# Tuning a minibinder against an AraC/XylS-type domain

The target is a helix-turn-helix (HTH) AraC/XylS-type domain-containing protein from Comamonas thiooxydans, and the sequence used may cover just one domain. The binding site is a largely helical surface that mixes nonpolar, polar and charged side chains.

Target sequence: MLDRLVLQSASVREQQALARPLGGLAAQVRRRVLEYIDAHLARSEALTLSQLAQVANLSEFHFARMFRQSMGCTPHGWIALKRLARARDLLGQPRGAPALEMVAAECGYSSASHLARSFRVEMGVTPTQYARARRNT

The binder has 63 residues and meets the site mainly through its first two helices.

Starting binder: DEDRIEYSEEEIRAMVEKLIREGRDEGYSDEEIKEVFAIIYEYLPPDQRRLMKRVLREVLREN

All structures and binding effects here come from computation, and none has been measured. Each mutant is made from the running best, initially the starting binder, and is compared with it.

## The helices facing target F61

Binder G23 only grazes target F61, E32 grazes F61 and R65, and V36 rests against both. Do G23I, E32Q and V36F together hurt or help binding?

They hurt, by prediction, and are dropped. The mutant has no reliable docked position, so its contacts are unknown. Two small residues become bulky near target F61, which may crowd it, but no single swap can be blamed.

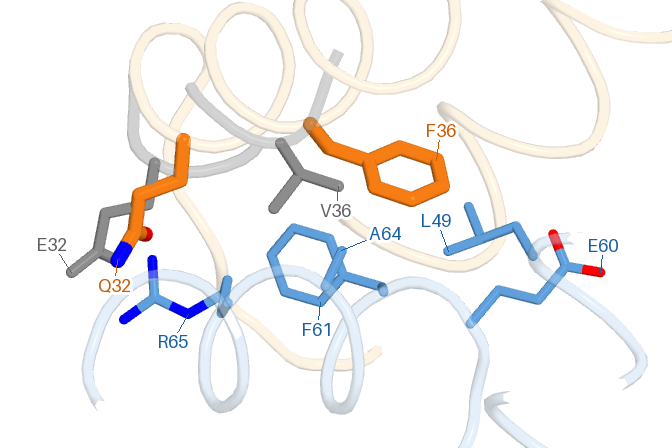
Binder swaps V36F and E32Q near target F61, A64 and R65, with old side chains gray, new ones orange and target residues blue. In every panel, a dashed line is a polar contact in that particular model; a bond that most other predictions lack is treated as absent in the text.

Binder L19 lightly touches target E60 and F61, and E26 brushes S59 and H62. Binder E42 lies against target T74 and H76, hydrogen-bonding to T74 and, through its own backbone, to H76. Is the L19A, E26I, E42K mutant going to bind worse?

Yes, far worse in the prediction, and the starting binder stays. The complex cannot be modelled with confidence. Reversing the charge at 42 could upset its polar contacts, though the shortened 19 and nonpolar 26 are also suspects.

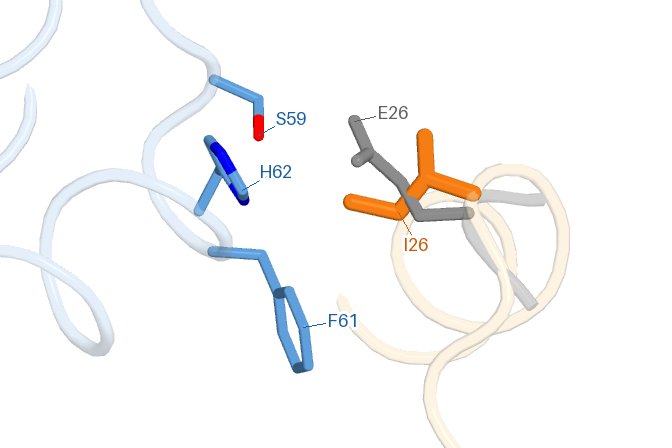
E26I near target S59, F61 and H62, with the mutant laid onto the earlier design's pose.

Binder E22 skims target S59, E60 and F61, E26 sits at the edge of S59 and H62, and I33 leans on F61. Do E22R, E26I and I33Y impair binding?

Yes, predicted binding is severely impaired, and the swaps are discarded. Again no trustworthy pose emerges. Losing two acidic groups from helix 1 may matter, as may fitting a tyrosine beside target F61.

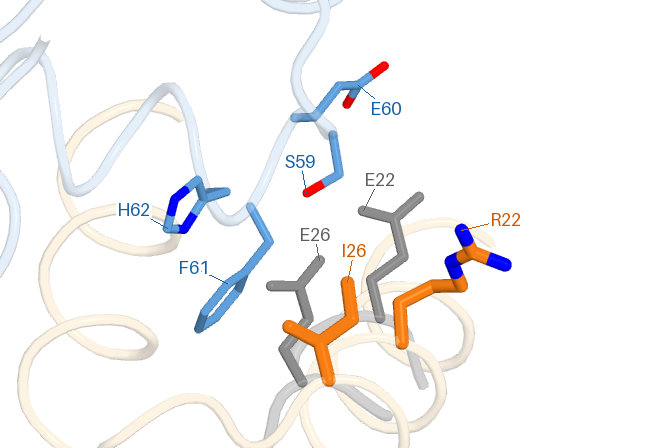
E22R and E26I near target S59, E60, F61 and H62, with the mutant laid onto the earlier design's pose.

## The polar rim of the site

Binder D3 just reaches target S110, and M15 has no lasting contact. Y28, in the loop between the helices, lies against target F61 and R65 and hydrogen-bonds to H62. Do D3N, M15K and Y28H hurt or help?

They help predicted binding, and this mutant becomes the running best. Binder K15 forms a salt bridge with target E60. H28 still covers F61 and R65 but lacks the hydrogen bond, and N3 makes no stable contact. The new charge pair is a plausible source of the gain, although the swaps are never tested separately.

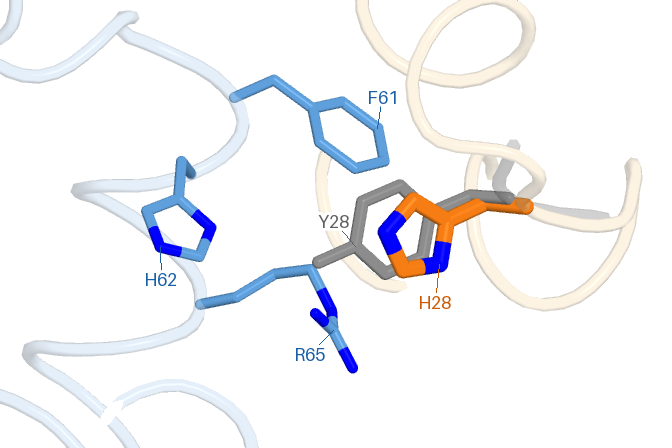
Y28H beside target F61, H62 and R65.

In this design, binder L19 presses against target E60 and F61, and E22 hydrogen-bonds to the backbone of F61. Binder Y43 spreads over target T48, L49, P75 and H76 and bonds to the L47 backbone. Will the L19T, E22L, Y43Q mutant bind worse?

Yes, it is predicted to be much worse and is set aside. Its placement is too uncertain to read contacts from. Leucine has no side-chain group for hydrogen bonding, and threonine and glutamine offer less nonpolar surface than the residues they replace, so all three could contribute.

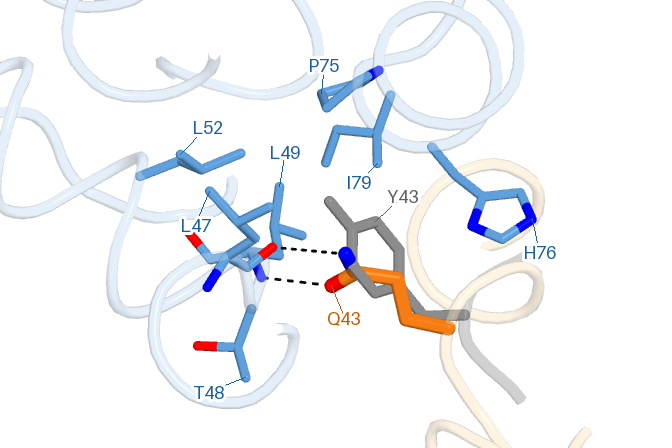
Y43Q among target L47, T48, L49, P75 and H76.

## Helix 2 across target L49, A64 and R65

Binder I40, in helix 2, rests on target L49. Does I40F impair binding?

No, it improves computed binding and joins the running best. F40 keeps target L49 and also reaches E60 and A64. Elsewhere, binder K18 regains a salt bridge to E60 that it had in the starting design, and E22 settles against S59. The larger, flat ring probably fills space that isoleucine leaves open.

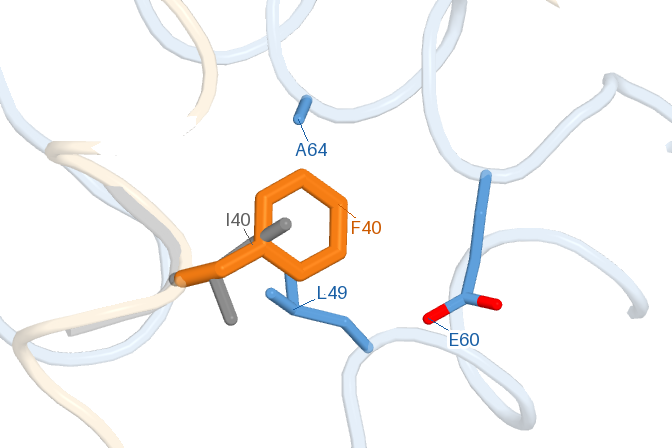
I40F next to target L49, E60 and A64.

Binder V36, a turn earlier in the same helix, sits against target F61 and R65. Does V36T hurt or help?

It helps in the model and is carried forward. T36 keeps both contacts and adds a hydrogen bond to target R65. Binder E35 gains a salt bridge with R68 and F40 now meets F61, while E26 loses a hydrogen bond to H62. Threonine is shaped much like valine, so it likely preserves the fit while giving the arginine a polar partner.

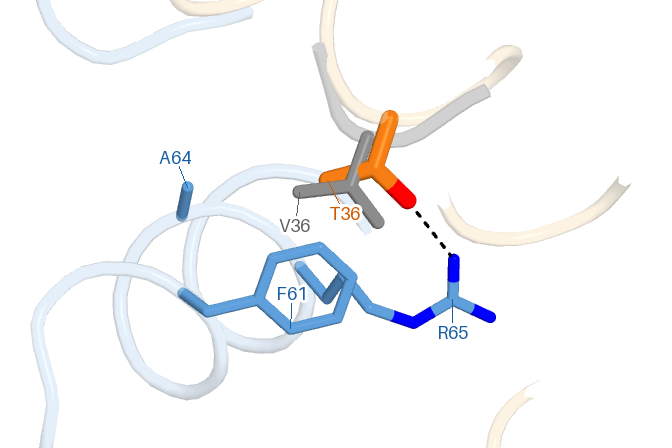
V36T beside target F61, A64 and R65.

Binder E22 now lies along target S59 and F61 and bonds to the backbone of E60 and F61. F40 contacts L49, E60, F61 and A64, while Y43 covers T48, L49 and H76 and bonds to the L47 backbone. Is the E22D, F40I, Y43S mutant going to bind worse?

Yes, far worse by prediction, so the running best stands. Binder D22 only brushes target S59 and F61, I40 keeps just L49 and A64, and S43 just H76. The salt bridges from binder K15 and K18 to E60, and from E35 to R68, disappear, though the E32 backbone gains a bond to R65. Every swap shrinks a side chain, and the lost reach probably loosens the whole interface.

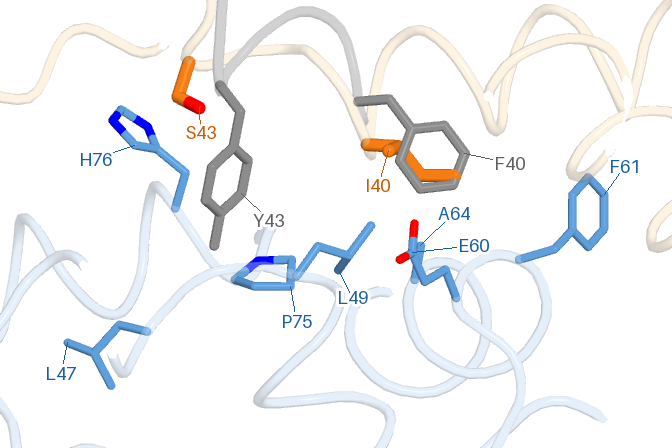
F40I and Y43S near target L47, L49, E60, F61, A64 and H76.

Binder F40 spans target L49, E60, F61 and A64. Does F40L, on its own, impair binding?

Yes, modelled binding is greatly impaired, and phenylalanine stays. L40 touches only target L49. Binder E22 loses its contact with S59 and its bond to the E60 backbone, and E35 loses its salt bridge to R68, while the E32 backbone picks up a bond to R65. Since isoleucine also trails phenylalanine here, being hydrophobic seems insufficient without the ring's size and shape.

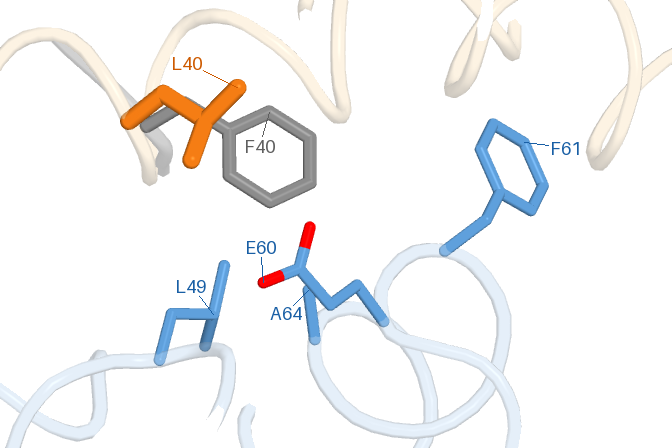
F40L near target L49, E60, F61 and A64.

## The connecting loop and N-terminal tail

Binder S29, in the loop between the helices, has no consistent contact with the target. Does S29T hurt or help?

Neither, according to the prediction, and it is not kept. T29 also stays clear of the target, so its extra methyl group presumably has nothing to meet.

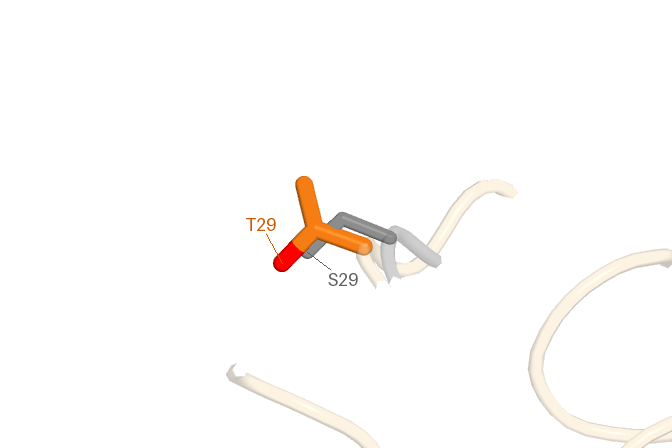
S29T, with no target residue close enough to be drawn.

Binder D1, at the tip of the tail, brushes target H76. Will the D1E mutant bind worse?

No, it is expected to bind about equally, and D1 remains. E1 makes a backbone hydrogen bond to target S110, as D1 does in the starting design. That bond needs no particular side chain and appears to add little.

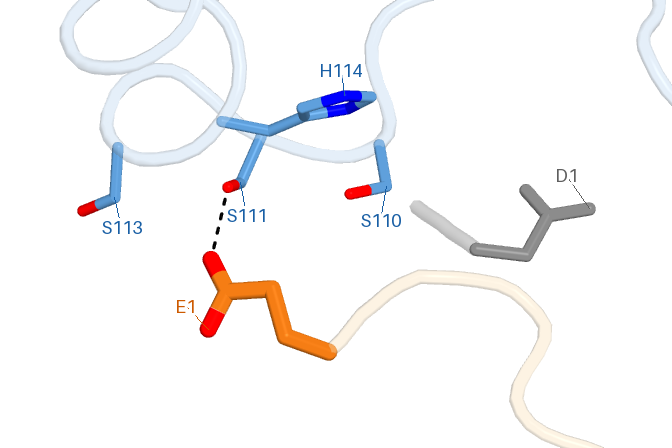
D1E near target S110, S111, S113 and H114, with the old binder laid onto the new pose.

Binder E6, also in the tail, has no settled partner on the target. Does E6Q impair binding?

No, predicted binding is left intact, and the running best is unchanged. Q6 finds no partner either, suggesting that this negative charge matters little to the interface.

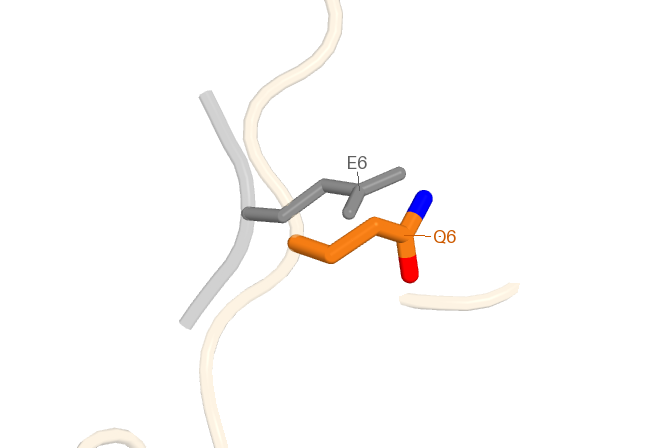
E6Q, with no target residue near enough to show.

Binder S8, just before helix 1, makes no persistent target contact. Does S8T hurt or help?

Neither: computed binding is about the same, and serine is retained. T8 is likewise out of contact, and its similar hydroxyl side chain probably changes little.

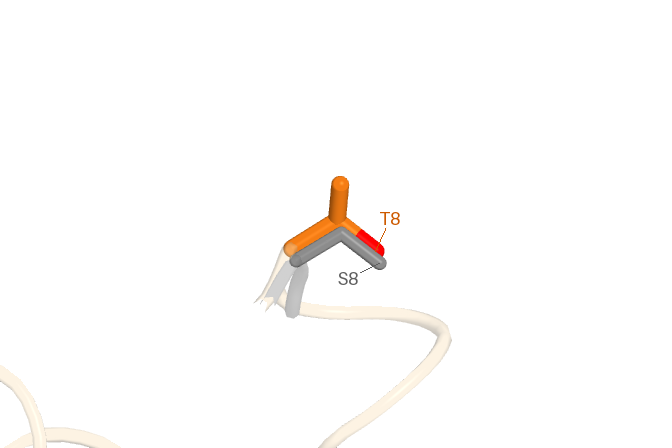
S8T, with no target residue within drawing distance.

## Helix 1 along target S59 to H62, and the tail before it

Binder L19 lies against target E60 and F61, and E26 hydrogen-bonds to S59 and rests on H62. Across in helix 2, F40 contacts L49, E60, F61 and A64. Is the L19A, E26A, F40I mutant going to bind worse?

Yes, it is predicted to bind far worse and is not adopted. Binder A19 keeps only target F61, A26 scarcely reaches H62, and I40 holds only L49. Binder E22 trades its close fit against S59 for a hydrogen bond to it, and the E32 backbone bonds to R65, but the K18 salt bridge to E60 and a hydrogen bond from N3 to target S44 are lost. Given the earlier results at 40, losing the ring probably explains part of the drop, leaving the cost of the alanines unknown.

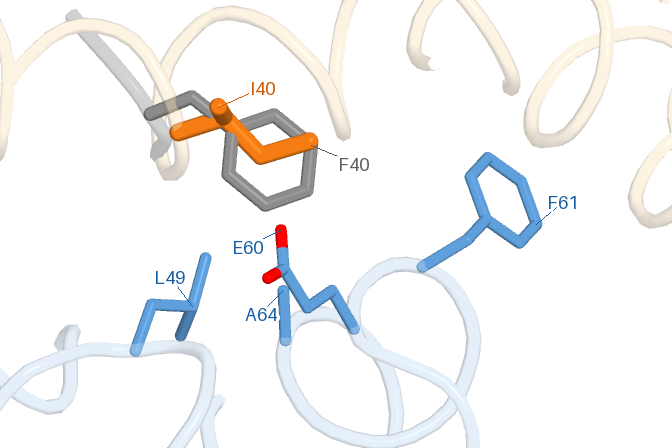
F40I near target L49, E60, F61 and A64.

Binder E22 fits against target S59 and F61 and hydrogen-bonds to the backbone of E60 and F61. Does E22S impair binding?

Yes, binding is impaired in the model, and glutamate stays. S22 still touches target F61 but makes neither backbone bond. Binder K18 lets go of E60 and N3 of S44, while E26 regains its bond to H62. Glutamate's length and carboxylate together probably let it accept hydrogen bonds from the target backbone, which would also fit the poor results of the mutants carrying arginine, leucine or aspartate here.

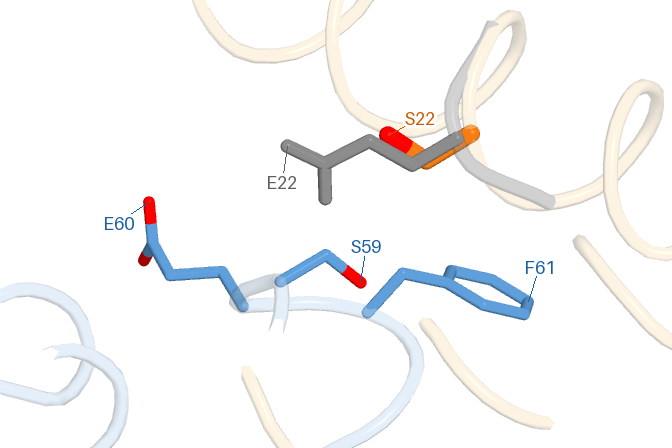
E22S beside target S59, E60 and F61.

Binder I5, in the tail, has no regular contact with the target. Does I5P hurt or help?

Neither, as predicted binding stays about level, and the swap is not taken up. P5 also stays off the target. The bond from binder N3 to target S44 disappears, which suggests it is dispensable.

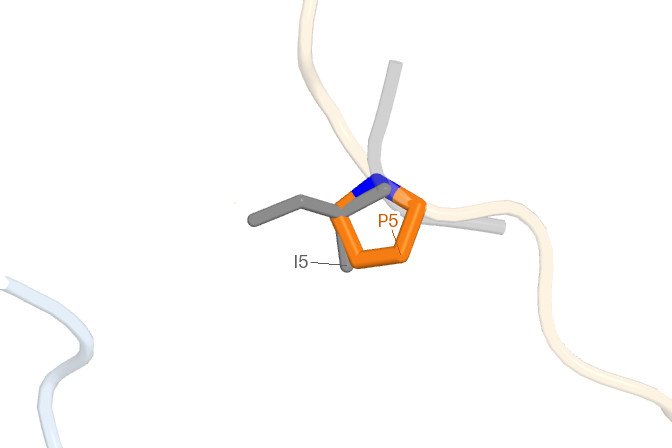
I5P, with no target residue close enough to appear.

## The whole interface

The best design overall carries D3N, M15K, Y28H, V36T and I40F. It is predicted to bind far better than the starting binder, and its interface is modelled with confidence.

Final binder: DENRIEYSEEEIRAKVEKLIREGRDEGHSDEEIKETFAIFYEYLPPDQRRLMKRVLREVLREN

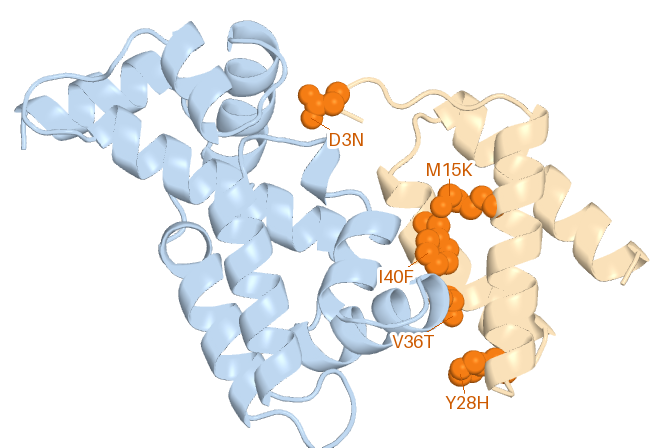
The whole final complex, with the target pale blue, the binder pale orange and the side chains that differ from the start as orange spheres.

The predictions favor a binder that closely covers target L49, F61 and A64 and pairs with the polar groups around them. The clearest preferences come from single swaps: a large aromatic ring at binder 40, a compact hydrogen-bonding threonine at 36 beside target R65, and a long acidic side chain at 22 to reach the backbone of target E60 and F61.

Other features rest on combined swaps or modelled contacts alone. Binder L19, H28 and I33 surround target F61, I39 covers A64, R68 and T74, and E42 and Y43 extend the interface over T74, H76 and L49. Lysines at binder 15 and 18 complement target E60, E35 complements R65 and R68, and E26 bonds to S59.

The predictions argue against leucine or isoleucine at binder 40, against shortening 22, and against trimming several contact residues at once. Less certainly, they discourage extra bulk at 23, 33 and 36 and a positive charge at 42. The swaps tried at loop positions 1, 5, 6, 8 and 29 make little predicted difference, so the side chains that deserve most attention are on the two helix faces.